Engineer: The target is the DUF7716 domain-containing protein from Cobetia, possibly just one domain of it.

Target sequence: MSIKTYRLIDVLKGTEGLGEDDALYLPPGPWEKETTSLTWDVDDVDPDADPEAAKQLGMKYVIMIQDLDDIAKNLESQIENPSDDDYISAFIFYMENDAFIYNGS

Starting minibinder: MSPEEYVARVLSPEPESEDEADRVVFEIKQNQPAWRLVVARMRESGVKRFRRRDRMAAIREVAAEYEARRRAA

Predicted starting complex, target first:
């Protein structure tokens, strides 16, 4: 049995091609770009359950991939070539505020 | 404009595809008070995973309540 994981930064930057019902799972924070992450189709588990892979890795549900796509899309509309740190900051801001990060204008 | 009015305006006309629904959600997220209202509604209903159907249900509920109040005024 192999459980495929990704660096958090790769998921934040590469949401294309992930399933529309996929969710992100992470270990306890604080979260950094090299944090190990898991993506999993939420339709493969009961509504209140985490997938067994997440339980084995000590990870919990964080956010739907569709929301990560929106975070990235919003960030990219504000900053032409966002850095890895920009993606992490936008993600953390969203998780803390239920809102997109802003650069001002 | 109130957060409730913003949600109602963005939802009108009703999306006819998943792509249109996703654009509605993205547009509401541009307005922090509006999106926080929708998120609060989902959390109050016990929703843990904010799937498209859950987001759209909450958005429709907020919009319907706004329209009902507006018509009653």
């Amino acid at each position: 049995m192999s459980i495929k994981t990704y660096r958090l930064i790769d998921v934040l930057k590469g949401t294309e091609g992930l399933g529309e019902d996929d969710a992100l799972y992470l270990p306890p924070g604080p979260w950094e770009k090299e944090t190990t992450s898991l993506t999993w189709d939420v339709d493969d588990v009961d509504p209140d359950a985490d997938p067994e892979a997440a339980k084995q890795l000590g990870m919990k549900y964080v956010i739907m991939i569709q929301d990560l796509d929106d975070i990235a899309k919003n960030l990219e509309s504000q900053i032409e070539n966002p850095s890895d740190d920009d993606y992490i900051s936008a993600f953390i801001f969203y998780m803390e505020n239920d809102a997109f990060i802003y650069n001002g204008s | 404009m109130s957060p409730e009015e913003y949600v109602a305006r963005v939802l009108s006309p009703e999306p006819e595809s998943e792509d249109e629904a996703d654009r509605v959600v993205f547009e509401i997220k541009q307005n922090q008070p509006a999106w926080r209202l929708v998120v609060a509604r989902m959390r109050e209903s016990g929703v843990k995973r904010f799937r498209r159907r859950d987001r759209m249900a909450a958005i429709r509920e907020v919009a319907a309540e706004y329209e009902a109040r507006r018509r009653a005024a």

Analyst: Every structure here is computed, and each verdict on binding comes from scoring a predicted interface, not from measurement.

Engineer: What happens with R43H in the binder's third helix and R49N in the following loop?

Analyst: Predicted binding is weaker. Arg43 forms a salt bridge with the target's Asp98, which histidine loses. Arg49 pairs with the target's Asp50, hydrogen-bonds to its Ala49 backbone and lies against Tyr61 and Met64; the shorter asparagine keeps only Tyr61. Either loss could matter.

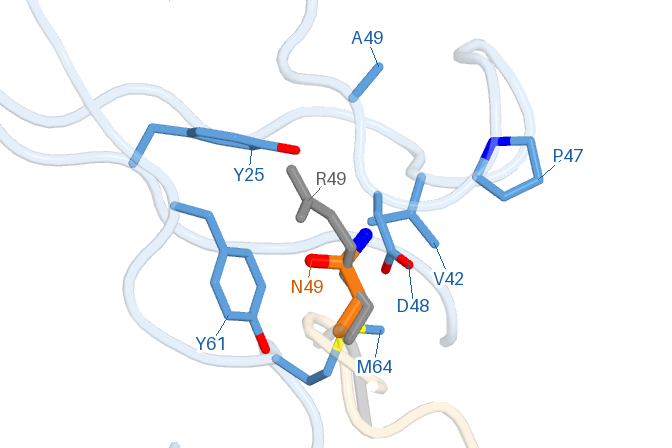
R49N beside the target's Ala49, Tyr61 and Met64, with the old side chain gray, the new one orange and target residues blue. These views use one predicted model apiece and draw its polar contacts as dashes; a bond that most other predictions lack is treated as absent in the text.

Engineer: How about K29F in the second helix, with K48W in the loop?

Analyst: That mutant scores far below the parent and has no reliable docked structure. Lys29 normally bridges the target's Asp67 and Asp70, which phenylalanine cannot do, while Lys48 only grazes the target. Losing the bridges is a plausible cause, though the bulky tryptophan may contribute.

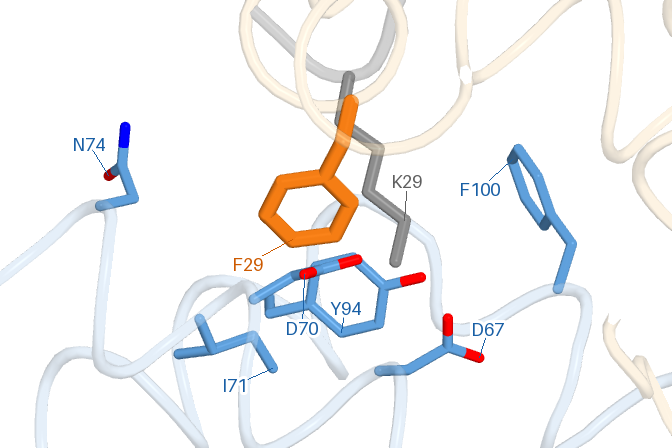
K29F with the target's Asp67, Asp70, Tyr94 and Phe100.

Engineer: And F26L in the second helix, plus R51P in the loop?

Analyst: The pair is predicted to weaken binding greatly, leaving the binder's placement uncertain. In the parent, Phe26 rests on the target's Asp70, Lys73, Asn74 and Phe100. Arg51 pairs with the target's Asp43 and holds Val42 through packing and a backbone hydrogen bond. Leucine offers less surface, and proline removes the charge and constrains the loop.

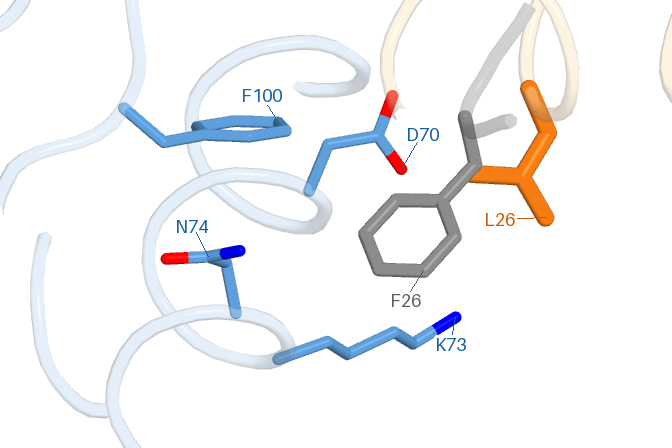
F26L with the target's Asp70, Lys73, Asn74 and Phe100.

Engineer: What does R49L do alone?

Analyst: It scores about level with the parent, which stays. Leucine gives up the salt bridge to the target's Asp50 and the backbone hydrogen bond, but packs against its Val42 and Tyr61. Nonpolar contact can apparently substitute for charge here.

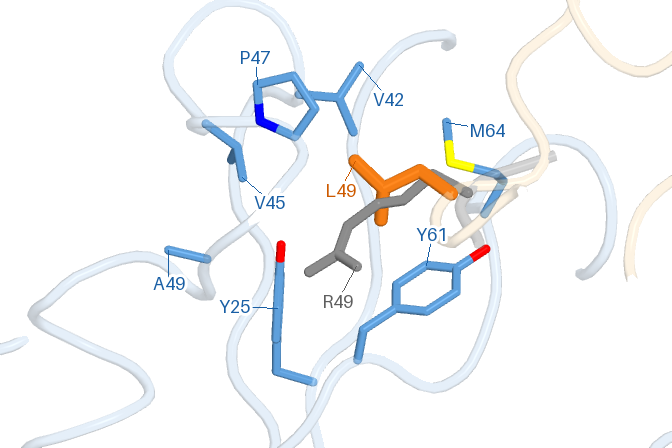
R49L with the target's Val42, Ala49, Tyr61 and Met64.

Engineer: Suppose F26L comes with Q32E, in the third helix.

Analyst: The mutant comes out behind in the prediction. Leu26 still meets the target's Asp70 and Phe100 but misses Lys73 and Asn74. Glu32 keeps glutamine's contact with the target's Ala99 and adds a hydrogen bond to Tyr102, while the binder's Arg53 pairs with the target's Asp43. Reduced packing, or added negative charge near an acidic surface, may outweigh those gains.

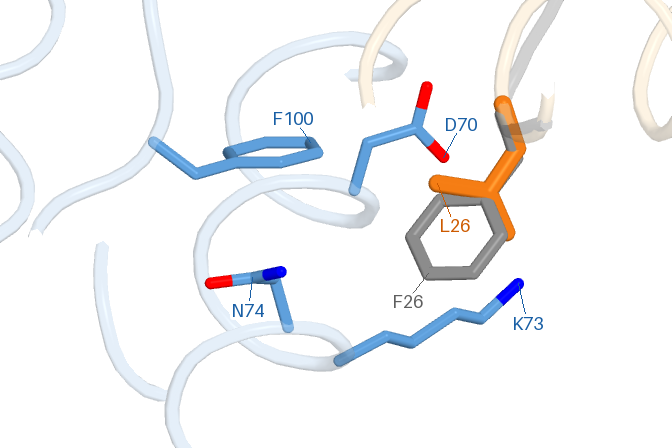
F26L with the target's Asp70, Lys73, Asn74 and Phe100.

Engineer: What about the neighbors K29H and Q30F?

Analyst: Together they are expected to hurt. His29 hydrogen-bonds to the target's Asp70 and Tyr94, but lysine's salt bridges are gone. Phe30 replaces glutamine's hydrogen bond to the target's Asn74 with packing, and the binder's Phe26 loses touch with Asn74 and Phe100. The new ring may be competing for that surface.

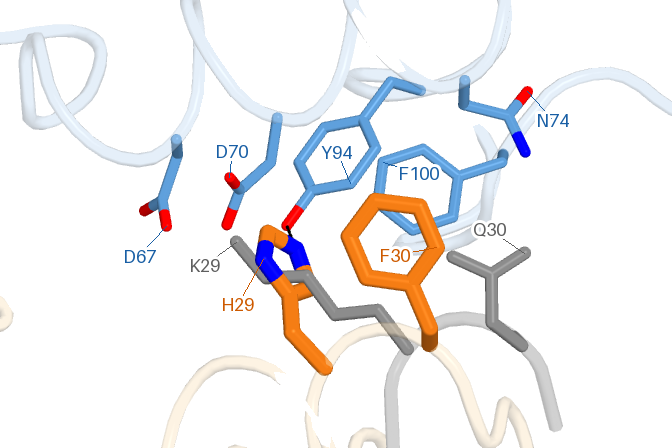
K29H and Q30F with the target's Asp67, Asp70, Asn74, Tyr94 and Phe100.

Engineer: Does V25I, in the second helix, change anything?

Analyst: Predicted binding is weaker. Valine and the larger isoleucine both merely brush the target's Asp70, so the contacts don't explain it.

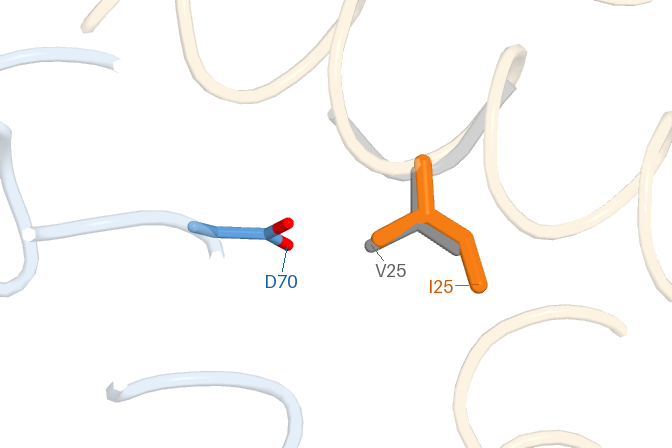
V25I beside the target's Asp70.

Engineer: And K29Q by itself?

Analyst: It scores far below the parent. Glutamine still packs against the target's Asp70 and Phe100 and hydrogen-bonds to Asp70, but it cannot form salt bridges. The binder's Arg55 picks up a bridge to Asp70 without rescuing the result. This lone swap suggests that positive charge at position 29 matters greatly.

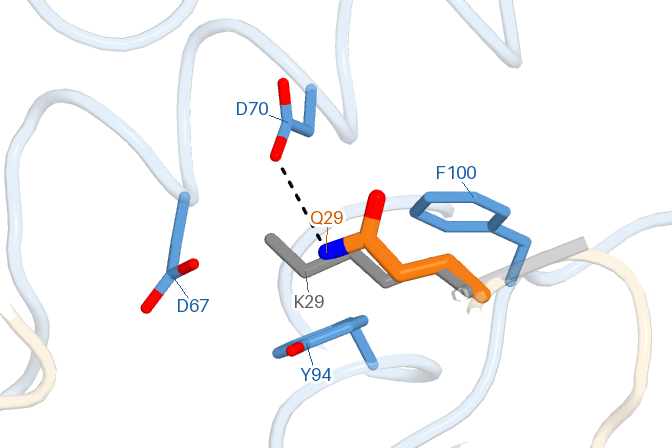
K29Q with the target's Asp67, Asp70, Tyr94 and Phe100.

Engineer: How does F26L fare with R51S?

Analyst: It comes out far behind in the prediction. Leu26 touches only the target's Asp70, and the short Ser51 loses arginine's hold on Val42 and Asp43. The binder's Gln30 also releases the target's Asn74, and its Arg49 trades the Asp50 bridge for a backbone hydrogen bond. Both patches appear to loosen, so neither swap takes sole blame.

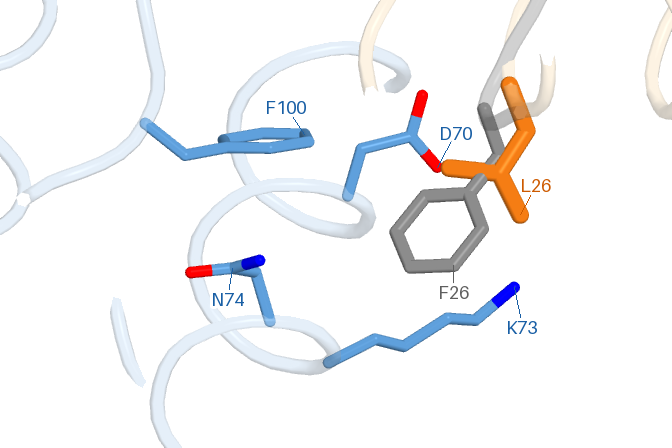
F26L with the target's Asp70, Lys73, Asn74 and Phe100.

Engineer: What if K29R is paired with R55Y, in the fourth helix?

Analyst: Predicted binding is much weaker. Arg29 keeps the bridges to the target's Asp67 and Asp70 and adds a hydrogen bond to Tyr94. Tyr55 packs against and hydrogen-bonds to Asp67, but loses arginine's salt bridge to it. That lost charge may be costly, though arginine could also fit position 29 less well than lysine.

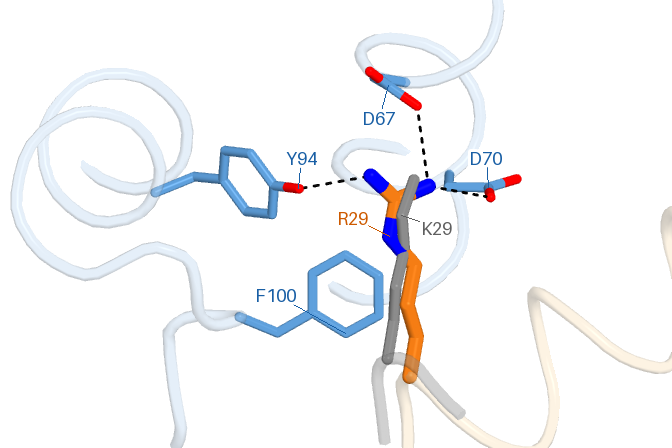
K29R with the target's Asp67, Asp70, Tyr94 and Phe100.

Engineer: And E18P with K29Y, both in the second helix?

Analyst: They are expected to hurt badly, and no dependable binding arrangement emerges. Proline removes Glu18's like-charge approach to the target's Glu20 but may disturb the helix. Tyrosine removes the charge facing the target's Asp67 and Asp70, which could be enough, judging from K29Q.

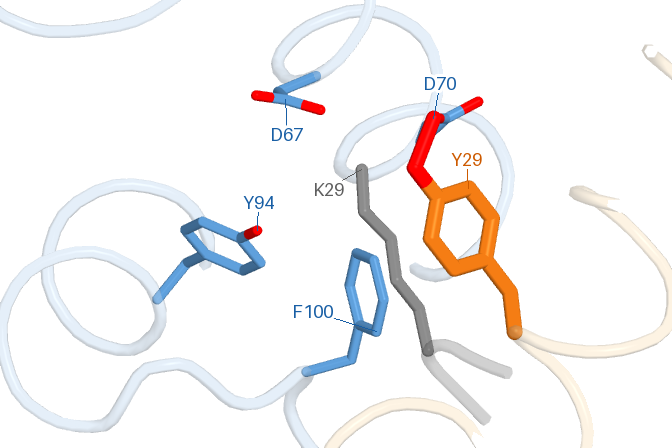
K29Y with the target's Asp67, Asp70, Tyr94 and Phe100.

Engineer: What does F50Q do in the loop?

Analyst: It is predicted to weaken binding. Phe50 only skims the target's Tyr61 and Met64; glutamine does likewise and also grazes Asp67. Such faint contacts explain little, although a polar side chain may suit that greasy patch less well.

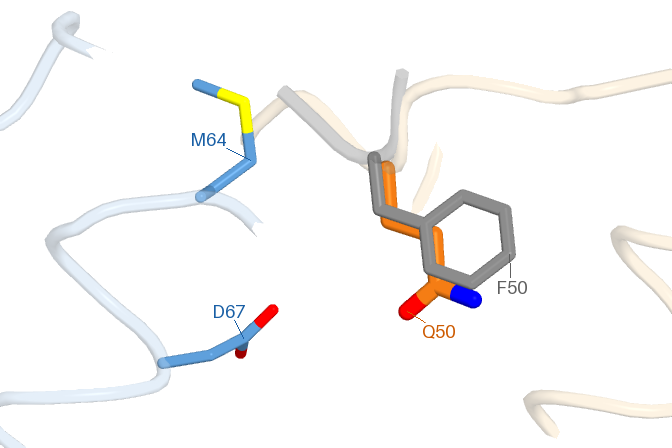
F50Q with the target's Met64 and Asp67.

Engineer: How about E18T with W35R, the latter in the third helix?

Analyst: The mutant scores far below the parent. Thr18 leaves the target's Glu20 alone. Like tryptophan, Arg35 hydrogen-bonds to the target's Tyr94 and packs against Asp98. It also forms a salt bridge with Asp98, while the binder's Arg43 loses its own. New polar contacts appear elsewhere too, so the drop is hard to explain; perhaps the broad tryptophan ring fits better.

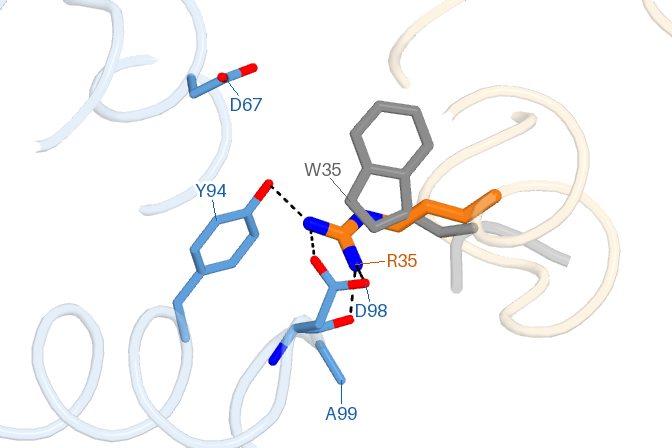
W35R with the target's Asp67, Tyr94, Asp98 and Ala99.

Engineer: What about Q30E alone?

Analyst: Predicted binding is stronger, and this mutant becomes the parent. Glutamate stays against the target's Phe100 but loses the hydrogen bond to Asn74. That bond seems dispensable, though the contacts don't reveal why the swap helps.

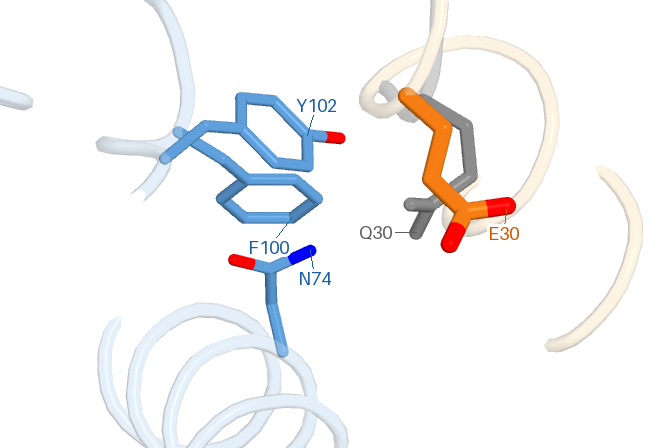
Q30E with the target's Asn74, Phe100 and Tyr102.

Engineer: On that parent, what do F26E and K48A do?

Analyst: They are predicted to weaken binding sharply, with no trustworthy placement of the binder. Glu26 puts a negative charge where the ring rested on the target's Asp70 and Phe100, inviting repulsion. Ala48 removes a lysine that, in this parent, leans on the target's Asp48. Either could contribute.

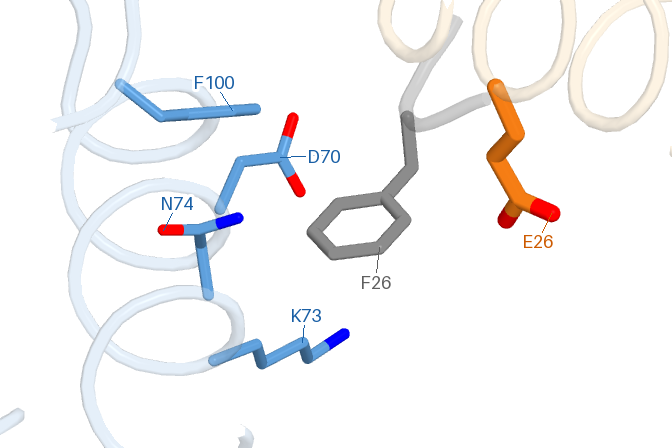
F26E with the target's Asp70, Lys73, Asn74 and Phe100.

Engineer: And F26K with the reversion E30Q?

Analyst: That comes out far behind in the prediction. Neither residue keeps a lasting target contact, so both let go of the target's Phe100. The binder's Gln32 reaches Phe100 instead, while its Trp35 slips off the target's Asp98. The reversion undoes a gain, and lysine seems a poor substitute for the ring.

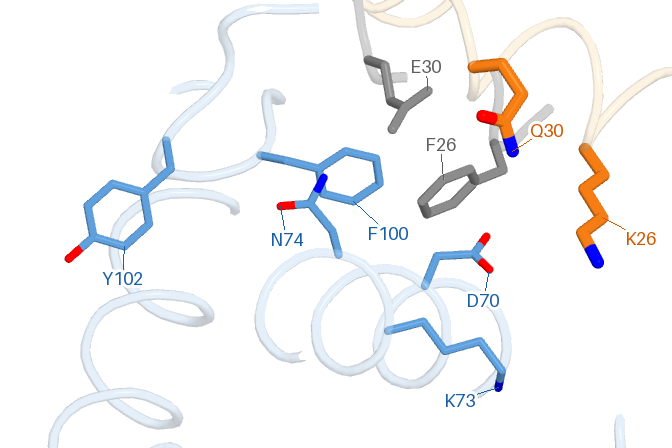
F26K and E30Q with the target's Asp70, Lys73, Asn74, Phe100 and Tyr102.

Engineer: What happens with V39I in the third helix and R49K?

Analyst: The mutant scores above the parent and replaces it. Isoleucine packs against the target's Asp98, which valine hardly reaches. Lys49 drops arginine's contacts with the target's Asp48 and Asp50, keeps Tyr61 and the Ala49 backbone bond, and adds Val42. The binder's Phe50 backbone gains a hydrogen bond to Tyr61, while its Arg55 loses one to the target's Gln66. Closer packing may explain the gain, but the swaps can't be separated.

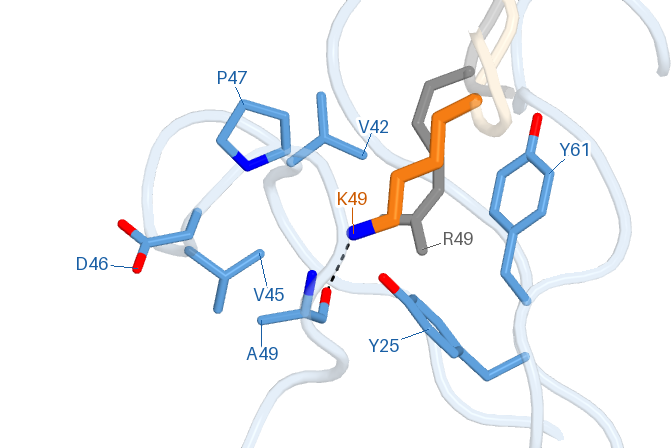
R49K with the target's Tyr25, Val42, Ala49 and Tyr61.

Engineer: And adding E18K with F50P?

Analyst: The pair is predicted to strengthen binding and is kept. Lys18 turns a likely repulsion from the target's Glu20 into a salt bridge. Pro50 loses the backbone bond to the target's Tyr61 but packs against Met64 and may stiffen the loop. The binder's Lys49, Arg51 and Arg55 also gain contacts with the target's Tyr25, Asp21 and Gln66, respectively. Either swap, or both, could be responsible.

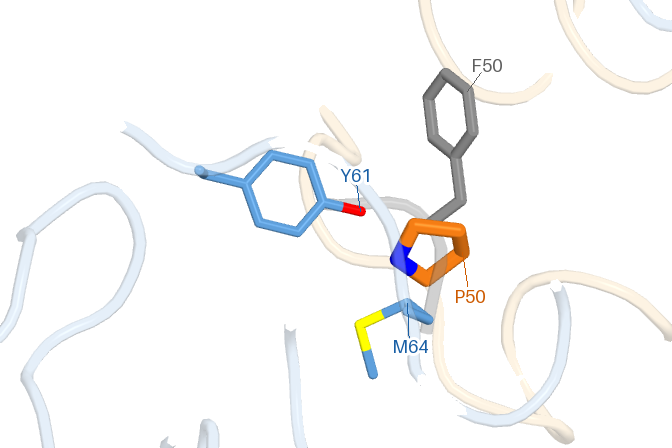
F50P with the target's Tyr61 and Met64.

Engineer: Which design comes out best overall?

Analyst: That last mutant, carrying E18K, Q30E, V39I, R49K and F50P. It scores far above the start, with a confidently predicted interface.

Final sequence: MSPEEYVARVLSPEPESKDEADRVVFEIKENQPAWRLVIARMRESGVKKPRRRDRMAAIREVAAEYEARRRAA

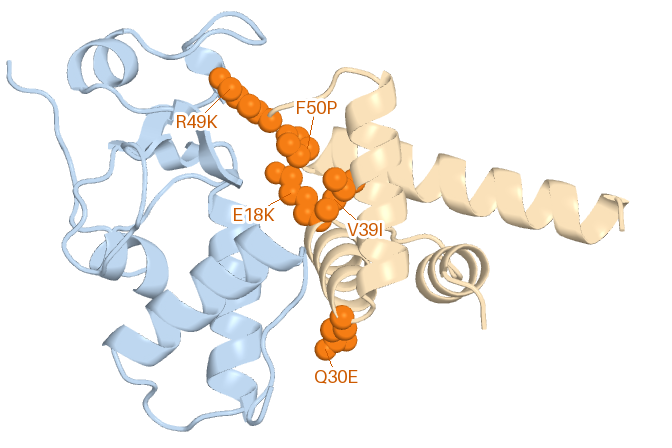
The final complex, with the target pale blue, the binder pale orange and side chains that differ from the start as orange spheres.

Engineer: So what does this target want from a binder?

Analyst: The predictions favor positive charges facing its acidic residues. The clearest case is the binder's Lys29, between the target's Asp67 and Asp70. The best design also sets Lys18 and Arg52 against the target's Glu20, Arg36 against Asp98, Arg51 against Asp43, and Arg55 against Asp67.

They also favor close packing: the binder's aromatic Phe26 and neighboring Glu30 on the target's Phe100, Trp35 and Ile39 by Asp98, and Pro50 on Met64. Binder position 49 accepts arginine, leucine or lysine against the target's Tyr61.

They disfavor neutralizing Lys29, enlarging Val25 to isoleucine and putting glutamine at position 50. Replacing Phe26, Trp35, Arg51 or Arg55 also looks risky, although that evidence comes only from paired swaps. Extra hydrogen bonds alone do not reliably improve predicted binding.